Minibinder design against an O-methyltransferase

An exposed leucine, on a helix that also carries serines and charged residues, marks the middle of the site on this O-methyltransferase. The binder has 73 residues. All structures and outcomes here are model predictions, untested by experiment.

Target sequence: MLKTEQLSLARQMDLVFKELQEELSGLSSGTVFVQIRNNVIGKFGIRHNPLSGRSGTFTDKGEGLTAGQLSSFRLMALESLKFKRRWTHGEISYEFAVRQDIVMVDAVMESNYNMANLMIRYPRNTQAETDHYCG

Starting binder: DEEDEDDISLRELRAQYGGVLRPEFLERLEAALRESGSSSISRATFLRVAREVFEDMDDDEAELYLEIFKEMQ

In silico complex, binder last:
């Protein structure tokens, strides 16, 4: 009896890649990012690499990820979740590039914490601990 | 020898995944293929191997891996 609002983070990540797969099939590099709050992905997308311009034109890389490379990317994204299972707030960025027909992925994780939440969990005795903090 | 829609074809497994996925998972899938004498692996065998190799994988994560491999067929 599963709660409908509690898709696993892995399932949510796969939905992200399914949504982006057509666009990724036209890209050979870039960054897929997901912003996570309380183990729910909210905003996600692609951070495109800069276009290189010279002599009045921009270079188009041309080739995008193949279906096999996309599947490899999806599997690597799922594997990355094993390194941090519980997220209060943060972002995962998957920097990808195709090199010699292999998609290379670097997962960059940013965990964010809020000092206000810390003070709620560790409330201070207003008399004793305030004295220790110069007060 | 005919592949069921639920079966996983692994004819190009090492070529596509041999540097991406855990070598142990690929080795176990290849061993299962050799023991069966088939070019495909049943759904049940795939899920069992995935849960044995990946220490913290629950049933739903194993299903997701299966779905991704099936899409490669």
């Amino acid at each position: 009896m599963l709660k409908t609002e509690q898709l696993s983070l892995a399932r949510q990540m796969d939905l992200v890649f399914k949504e982006l797969q057509e666009e990724l099939s036209g890209l050979s590099s870039g960054t897929v990012f997901v912003q996570i709050r309380n183990n729910v992905i909210g905003k996600f997308g692609i951070r495109h690499n800069p276009l290189s311009g010279r002599s009045g034109t921009f270079t188009d890389k041309g080739e995008g990820l193949t279906a096999g490379q996309l599947s490899s990317f999806r599997l690597m994204a799922l594997e990355s979740l094993k390194f941090k299972r519980r997220w209060t707030h943060g972002e995962i960025s998957y920097e990808f590039a195709v090199r010699q027909d292999i998609v290379m992925v670097d997962a960059v994780m940013e965990s964010n914490y809020n000092m206000a939440n810390l003070m709620i969990r560790y409330p201070r005795n207003t008399q004793a601990e305030t004295d220790h903090y110069c007060g | 020898d005919e592949e069921d829609e639920d079966d996983i074809s692994l004819r190009e497994l090492r070529a596509q995944y041999g540097g991406v996925l855990r070598p142990e998972f690929l080795e176990r899938l290849e061993a299962a293929l050799r023991e069966s004498g088939s070019s495909s692996i049943s759904r049940a065998t795939f899920l069992r191997v995935a849960r044995e190799v990946f220490e913290d994988m629950d049933d739903d994560e194993a299903e997701l891996y299966l779905e991704i491999f099936k899409e490669m067929q």

That leucine is the target's L75, with S71, S72, R74, L78 and E79 nearby and R11 on another helix. The binder meets them mainly through its helix 4. Each step mutates the working design, the best so far, and is judged against it.

Step 1 is D60->Q, in helix 4, where the aspartate rests against target R11 and forms a salt bridge with it. The variant is predicted to lower affinity. No reliable binding pose emerges, probably because a neutral amide cannot replace the charge pairing.

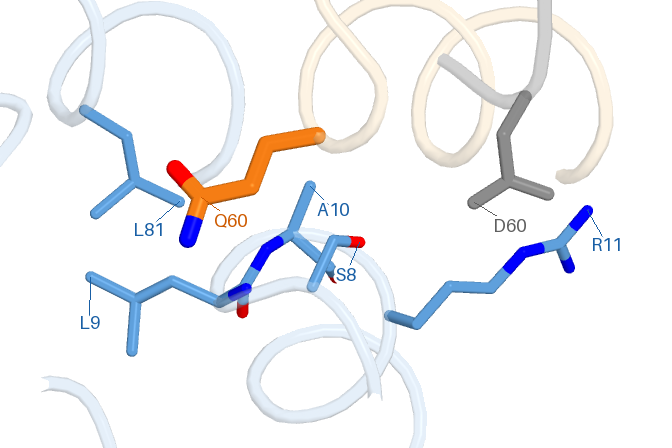
D60->Q laid onto the earlier design's pose near target S8, A10 and R11, with the old side chain gray, the new one orange and target residues blue. Each close-up shows one of several predicted models, with close polar atoms joined by dashes; a bond that most other predictions lack is treated as absent in the text.

Step 2 is M72->L, at the end of helix 4, where methionine touches target S71. The predicted summary is a neutral change, and the mutation is not kept. Leucine touches target A67 instead, apparently an even trade.

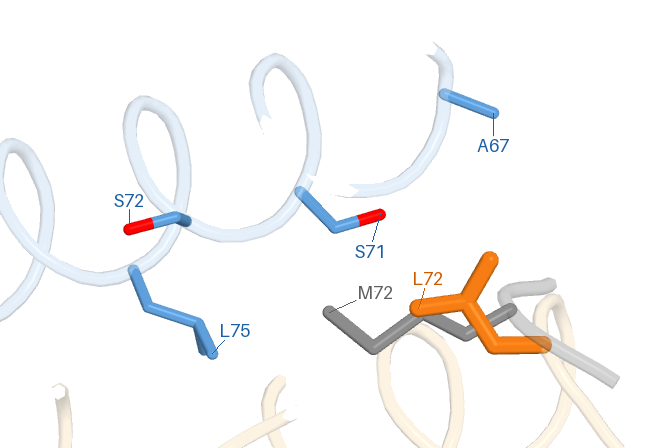
M72->L beside target A67, S71, S72 and L75.

Step 3 is E63->K, replacing a helix 4 glutamate that only grazes target R11. Introduce it and predicted binding declines sharply. The model finds no dependable pose. With so little contact to lose, repulsion between lysine and R11 is the likely cause.

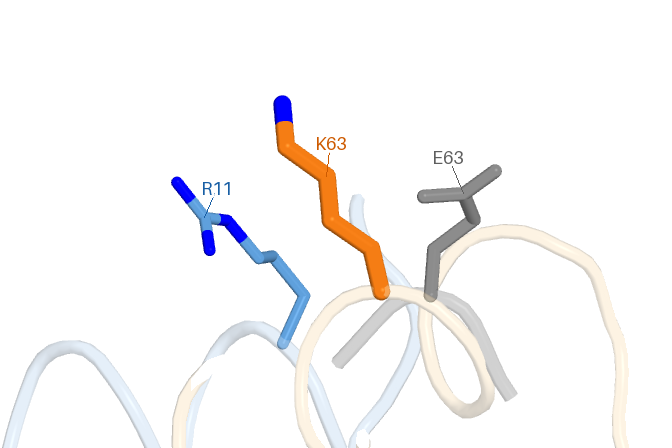
E63->K beside target R11.

Step 4 is L64->I, in helix 4, where leucine nestles among target A10, R11, D14 and L78. The variant is predicted to preserve affinity and is set aside. Isoleucine keeps the same neighbors, suggesting that either hydrophobic shape fits. Binder D60 gains target S8, while binder F54 leaves target E79.

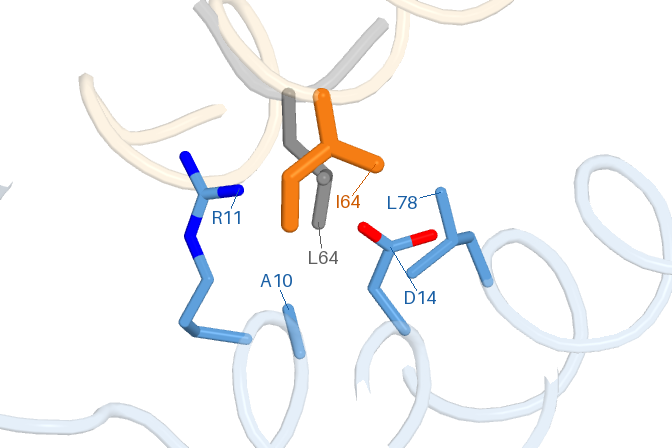
L64->I among target A10, R11, D14 and L78.

Step 5 is Y17->W, at a helix 1 position with no consistent target contact. The computed result is neutral, so tyrosine stays. Tryptophan reaches target L75, but that contact seems to add little.

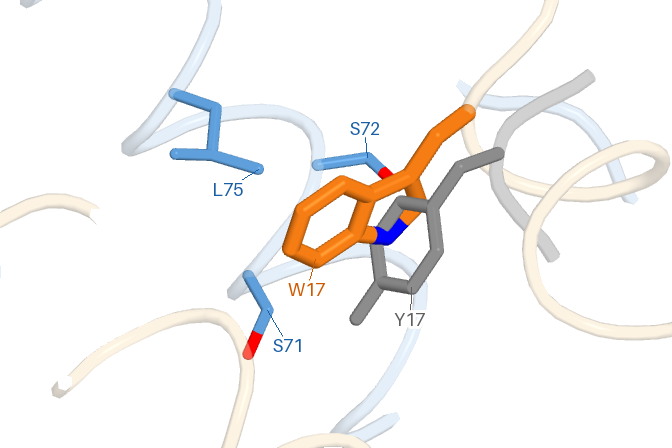
Y17->W near target S71, S72 and L75.

Step 6 is L64->R, replacing the leucine among target A10, R11, D14 and L78. With it comes a steep decline in predicted binding. No convincing pose remains. Arginine presumably forces a long, charged side chain into a snug spot beside R11.

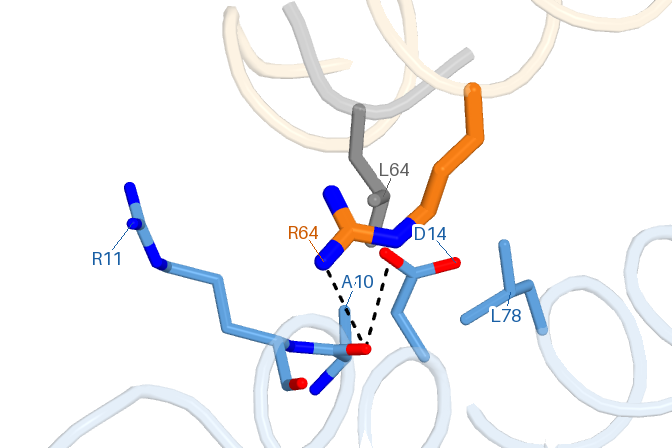
L64->R among target A10, R11, D14 and L78.

Step 7 is F54->Y, in a loop where phenylalanine lies against target E79. The variant is predicted to enhance affinity and becomes the working design. Tyrosine adds a hydrogen bond to E79 and touches target K82, so its hydroxyl plausibly suits this charged edge. Elsewhere, binder Q16 bonds to the backbone of target G68, binder Y17 settles on target S71 and S72, and binder V20 leaves S72.

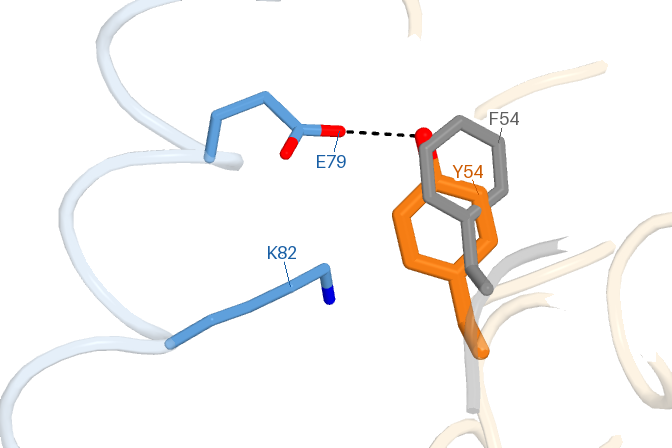
F54->Y beside target E79 and K82.

Step 8 pairs L47->V, in helix 3 and without a lasting target contact, with M72->L, where methionine now touches target A67, G68 and S71. In sum, the prediction is an improvement, and both mutations are carried forward. Neither position changes its contacts, leaving the gain unexplained. M72->L alone was neutral on an earlier design, but L47->V has no separate test.

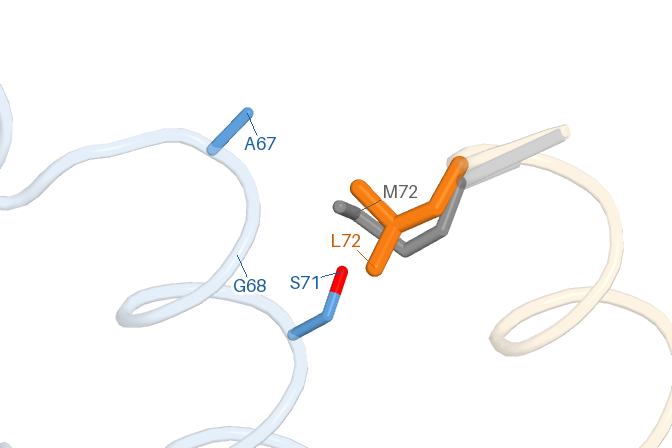
M72->L beside target A67, G68 and S71.

Step 9 is G19->L, at a loop glycine that makes no regular contact with the target. Introduce it and expected binding falls heavily, so the mutation is dropped. The pose becomes uncertain. The loop may need a backbone shape that glycine adopts easily, or may lack room for leucine.

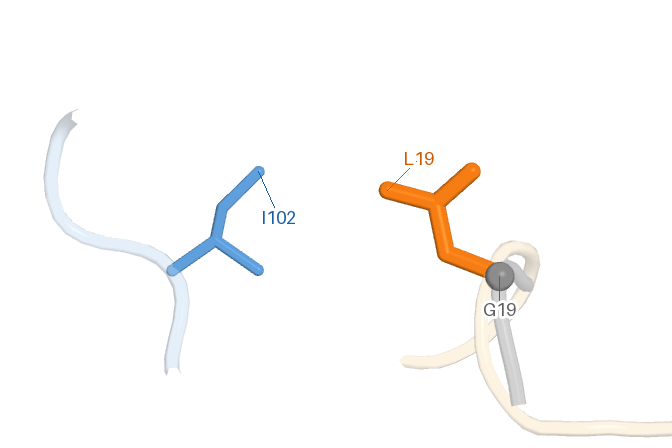
G19->L near target I102.

Step 10 combines I68->Y and E71->Y in helix 4. The isoleucine sits on target S71, R74 and L75, and the glutamate forms a salt bridge with R74. The variant is predicted to lower affinity greatly. It has no trustworthy pose. Crowding at 68, the lost charge at 71 or both could be responsible.

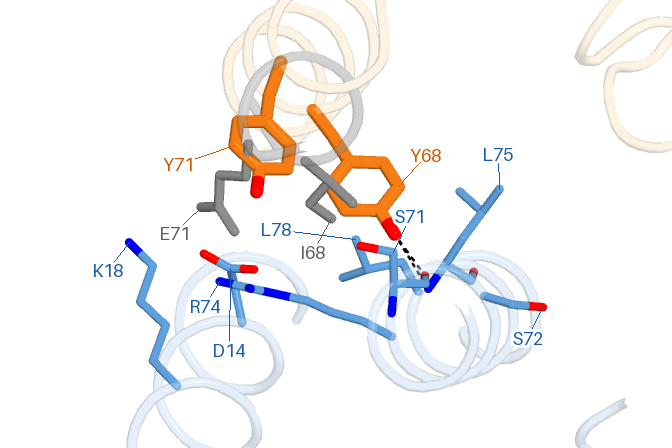
I68->Y and E71->Y near target D14, S71, R74 and L75.

Step 11 is V20->E, in a loop where valine covers target L75 and M76. The modelled outcome is a major setback. The binder cannot be placed with confidence, likely because a carboxylate is poorly suited to this hydrophobic patch near target E79.

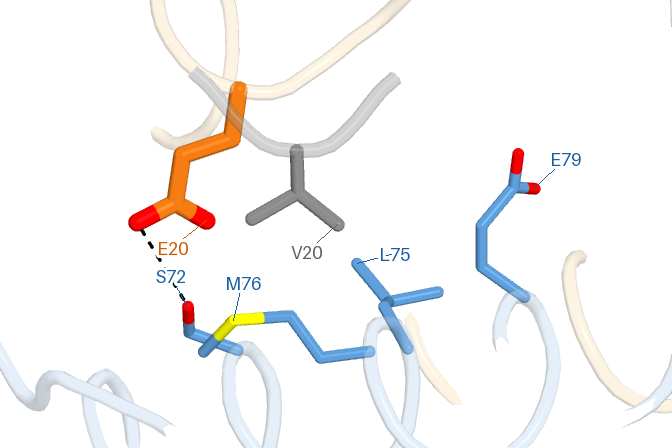
V20->E beside target S72, L75, M76 and E79.

Step 12 joins D60->A, at the salt bridge to target R11, with F69->L, where a helix 4 phenylalanine touches target L75. Make both and predicted binding declines. Leucine still touches L75, but alanine has no stable contact. Binder I68 gains target D14, while binder Q16, D56 and E61 lose interactions with target G68, R85 and A10, respectively. The missing aspartate is a suspect, given step 1, though neither mutation is isolated.

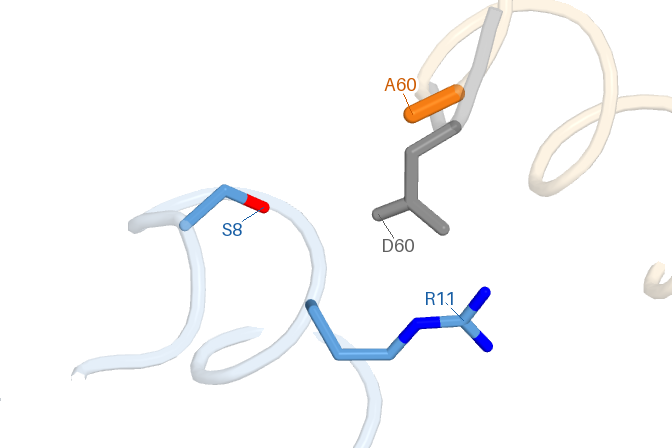
D60->A near target S8 and R11.

Step 13 brings together Q16->E and E55->D. The helix 1 glutamine lies on target G68 and hydrogen bonds to its backbone, while the loop glutamate just brushes target R85. The variant is expected to lower affinity. E16 only skims target G68 and S72, and D55 makes no persistent contact, although binder D56 gains a backbone hydrogen bond to R85. Losing glutamine's hydrogen bond donor may matter, but the two effects cannot be separated.

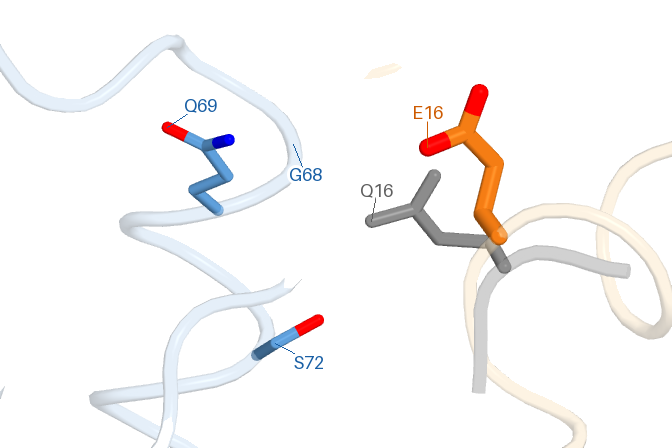
Q16->E near target G68, Q69 and S72.

Step 14 is Y17->P, where tyrosine now spans target S71, S72 and L75. The predicted summary is a setback. Proline keeps none of these contacts. Binder Q16 also loses its bond to target G68, and binder F69 and L72 leave target L75 and A67. Proline probably both removes useful surface and distorts helix 1.

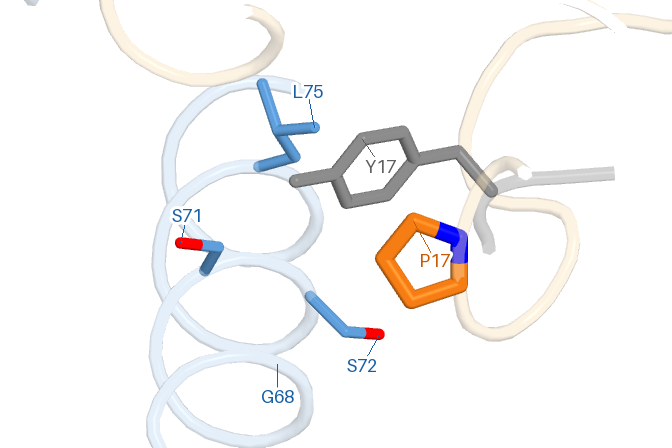
Y17->P near target G68, S71, S72 and L75.

Step 15 is F69->A, shortening the helix 4 side chain that touches target L75. Introduce it and predicted binding improves greatly, making this the working design. Alanine has no sustained target contact, so the contacts do not account for the gain. Perhaps the ring crowds its neighbors around L75.

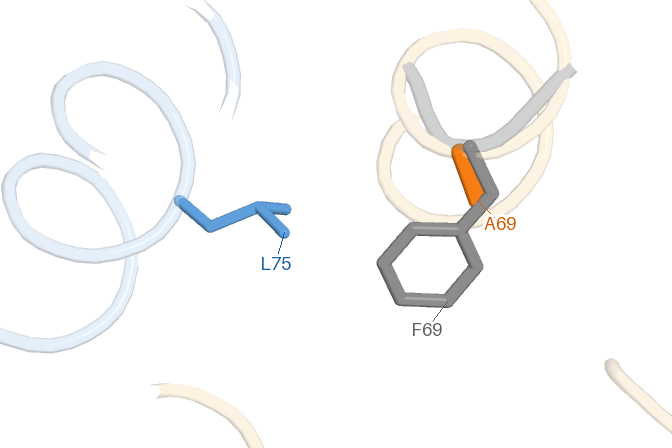
F69->A near target L75.

Step 16 is E67->Q, at a helix 4 glutamate that forms a salt bridge with target R11. The variant is predicted to lower affinity. Glutamine still hydrogen bonds to R11, which suggests that the charge itself matters. Binder R22 loses a salt bridge to target E79, while binder Y54 regains its contact and hydrogen bond with E79, both absent from the working design.

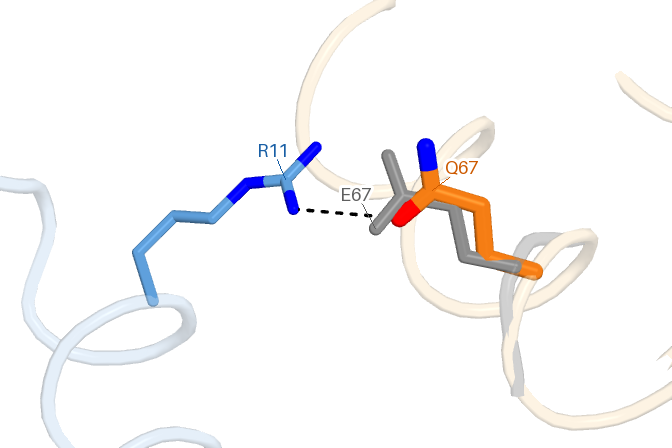
E67->Q beside target R11.

Step 17 is Y17->R, replacing the ring on target S71, S72 and L75. The computed verdict is a setback. Arginine touches target I102 instead, and binder Q16 and L72 lose target G68 and A67. Hydrogen bonds gained from binder Y54 and Y65 to target E79 do not compensate. Since tryptophan was tolerated earlier and proline was not, the position seems to prefer an aromatic ring.

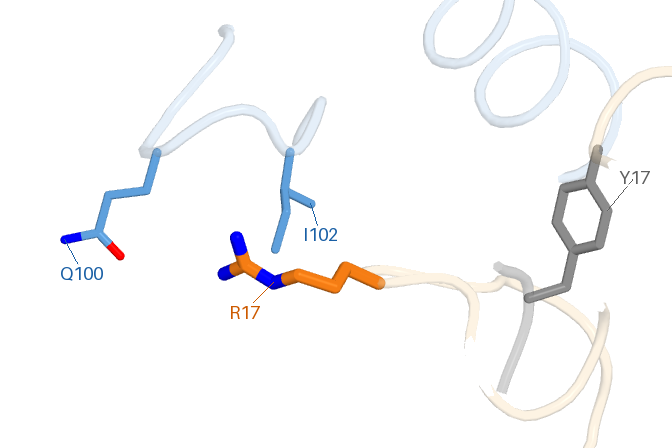
Y17->R near target Q100 and I102, with the old binder laid onto the new pose.

The best design overall is that of step 15, carrying L47->V, F54->Y, F69->A and M72->L. It is predicted to bind far better than the start, with a confidently modelled interface.

Final binder: DEEDEDDISLRELRAQYGGVLRPEFLERLEAALRESGSSSISRATFVRVAREVYEDMDDDEAELYLEIAKELQ

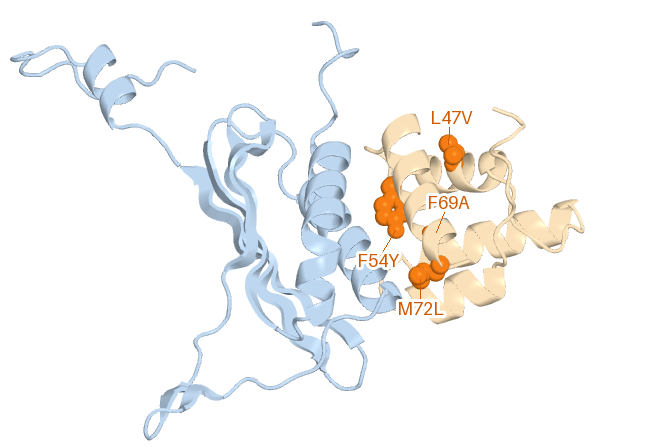
The final complex, with the target pale blue, the binder pale orange and side chains that differ from the start as orange spheres.

For this target, the predictions favor a hydrophobic center with matched charges around it. Binder Y17, V20, Y65 and I68 cover target L75, with an aromatic preferred at 17 and alanine preferred over phenylalanine at 69. Position 64 takes leucine or isoleucine against target A10 and L78. Tyrosine is favored at 54, beside target E79 and K82, although its hydrogen bond comes and goes. Binder Q16 and L72 hold the edge at target G68.

Target R11 calls for acidic side chains at binder 60 and 67. Binder E71, E61, D56 and R22 pair with target R74, K82, R85 and E79, respectively, though none is tested alone. The models argue against positive charge at 63 or 64, glutamate at 20, leucine in place of G19, proline or arginine at 17, and tyrosines at 68 and 71 together.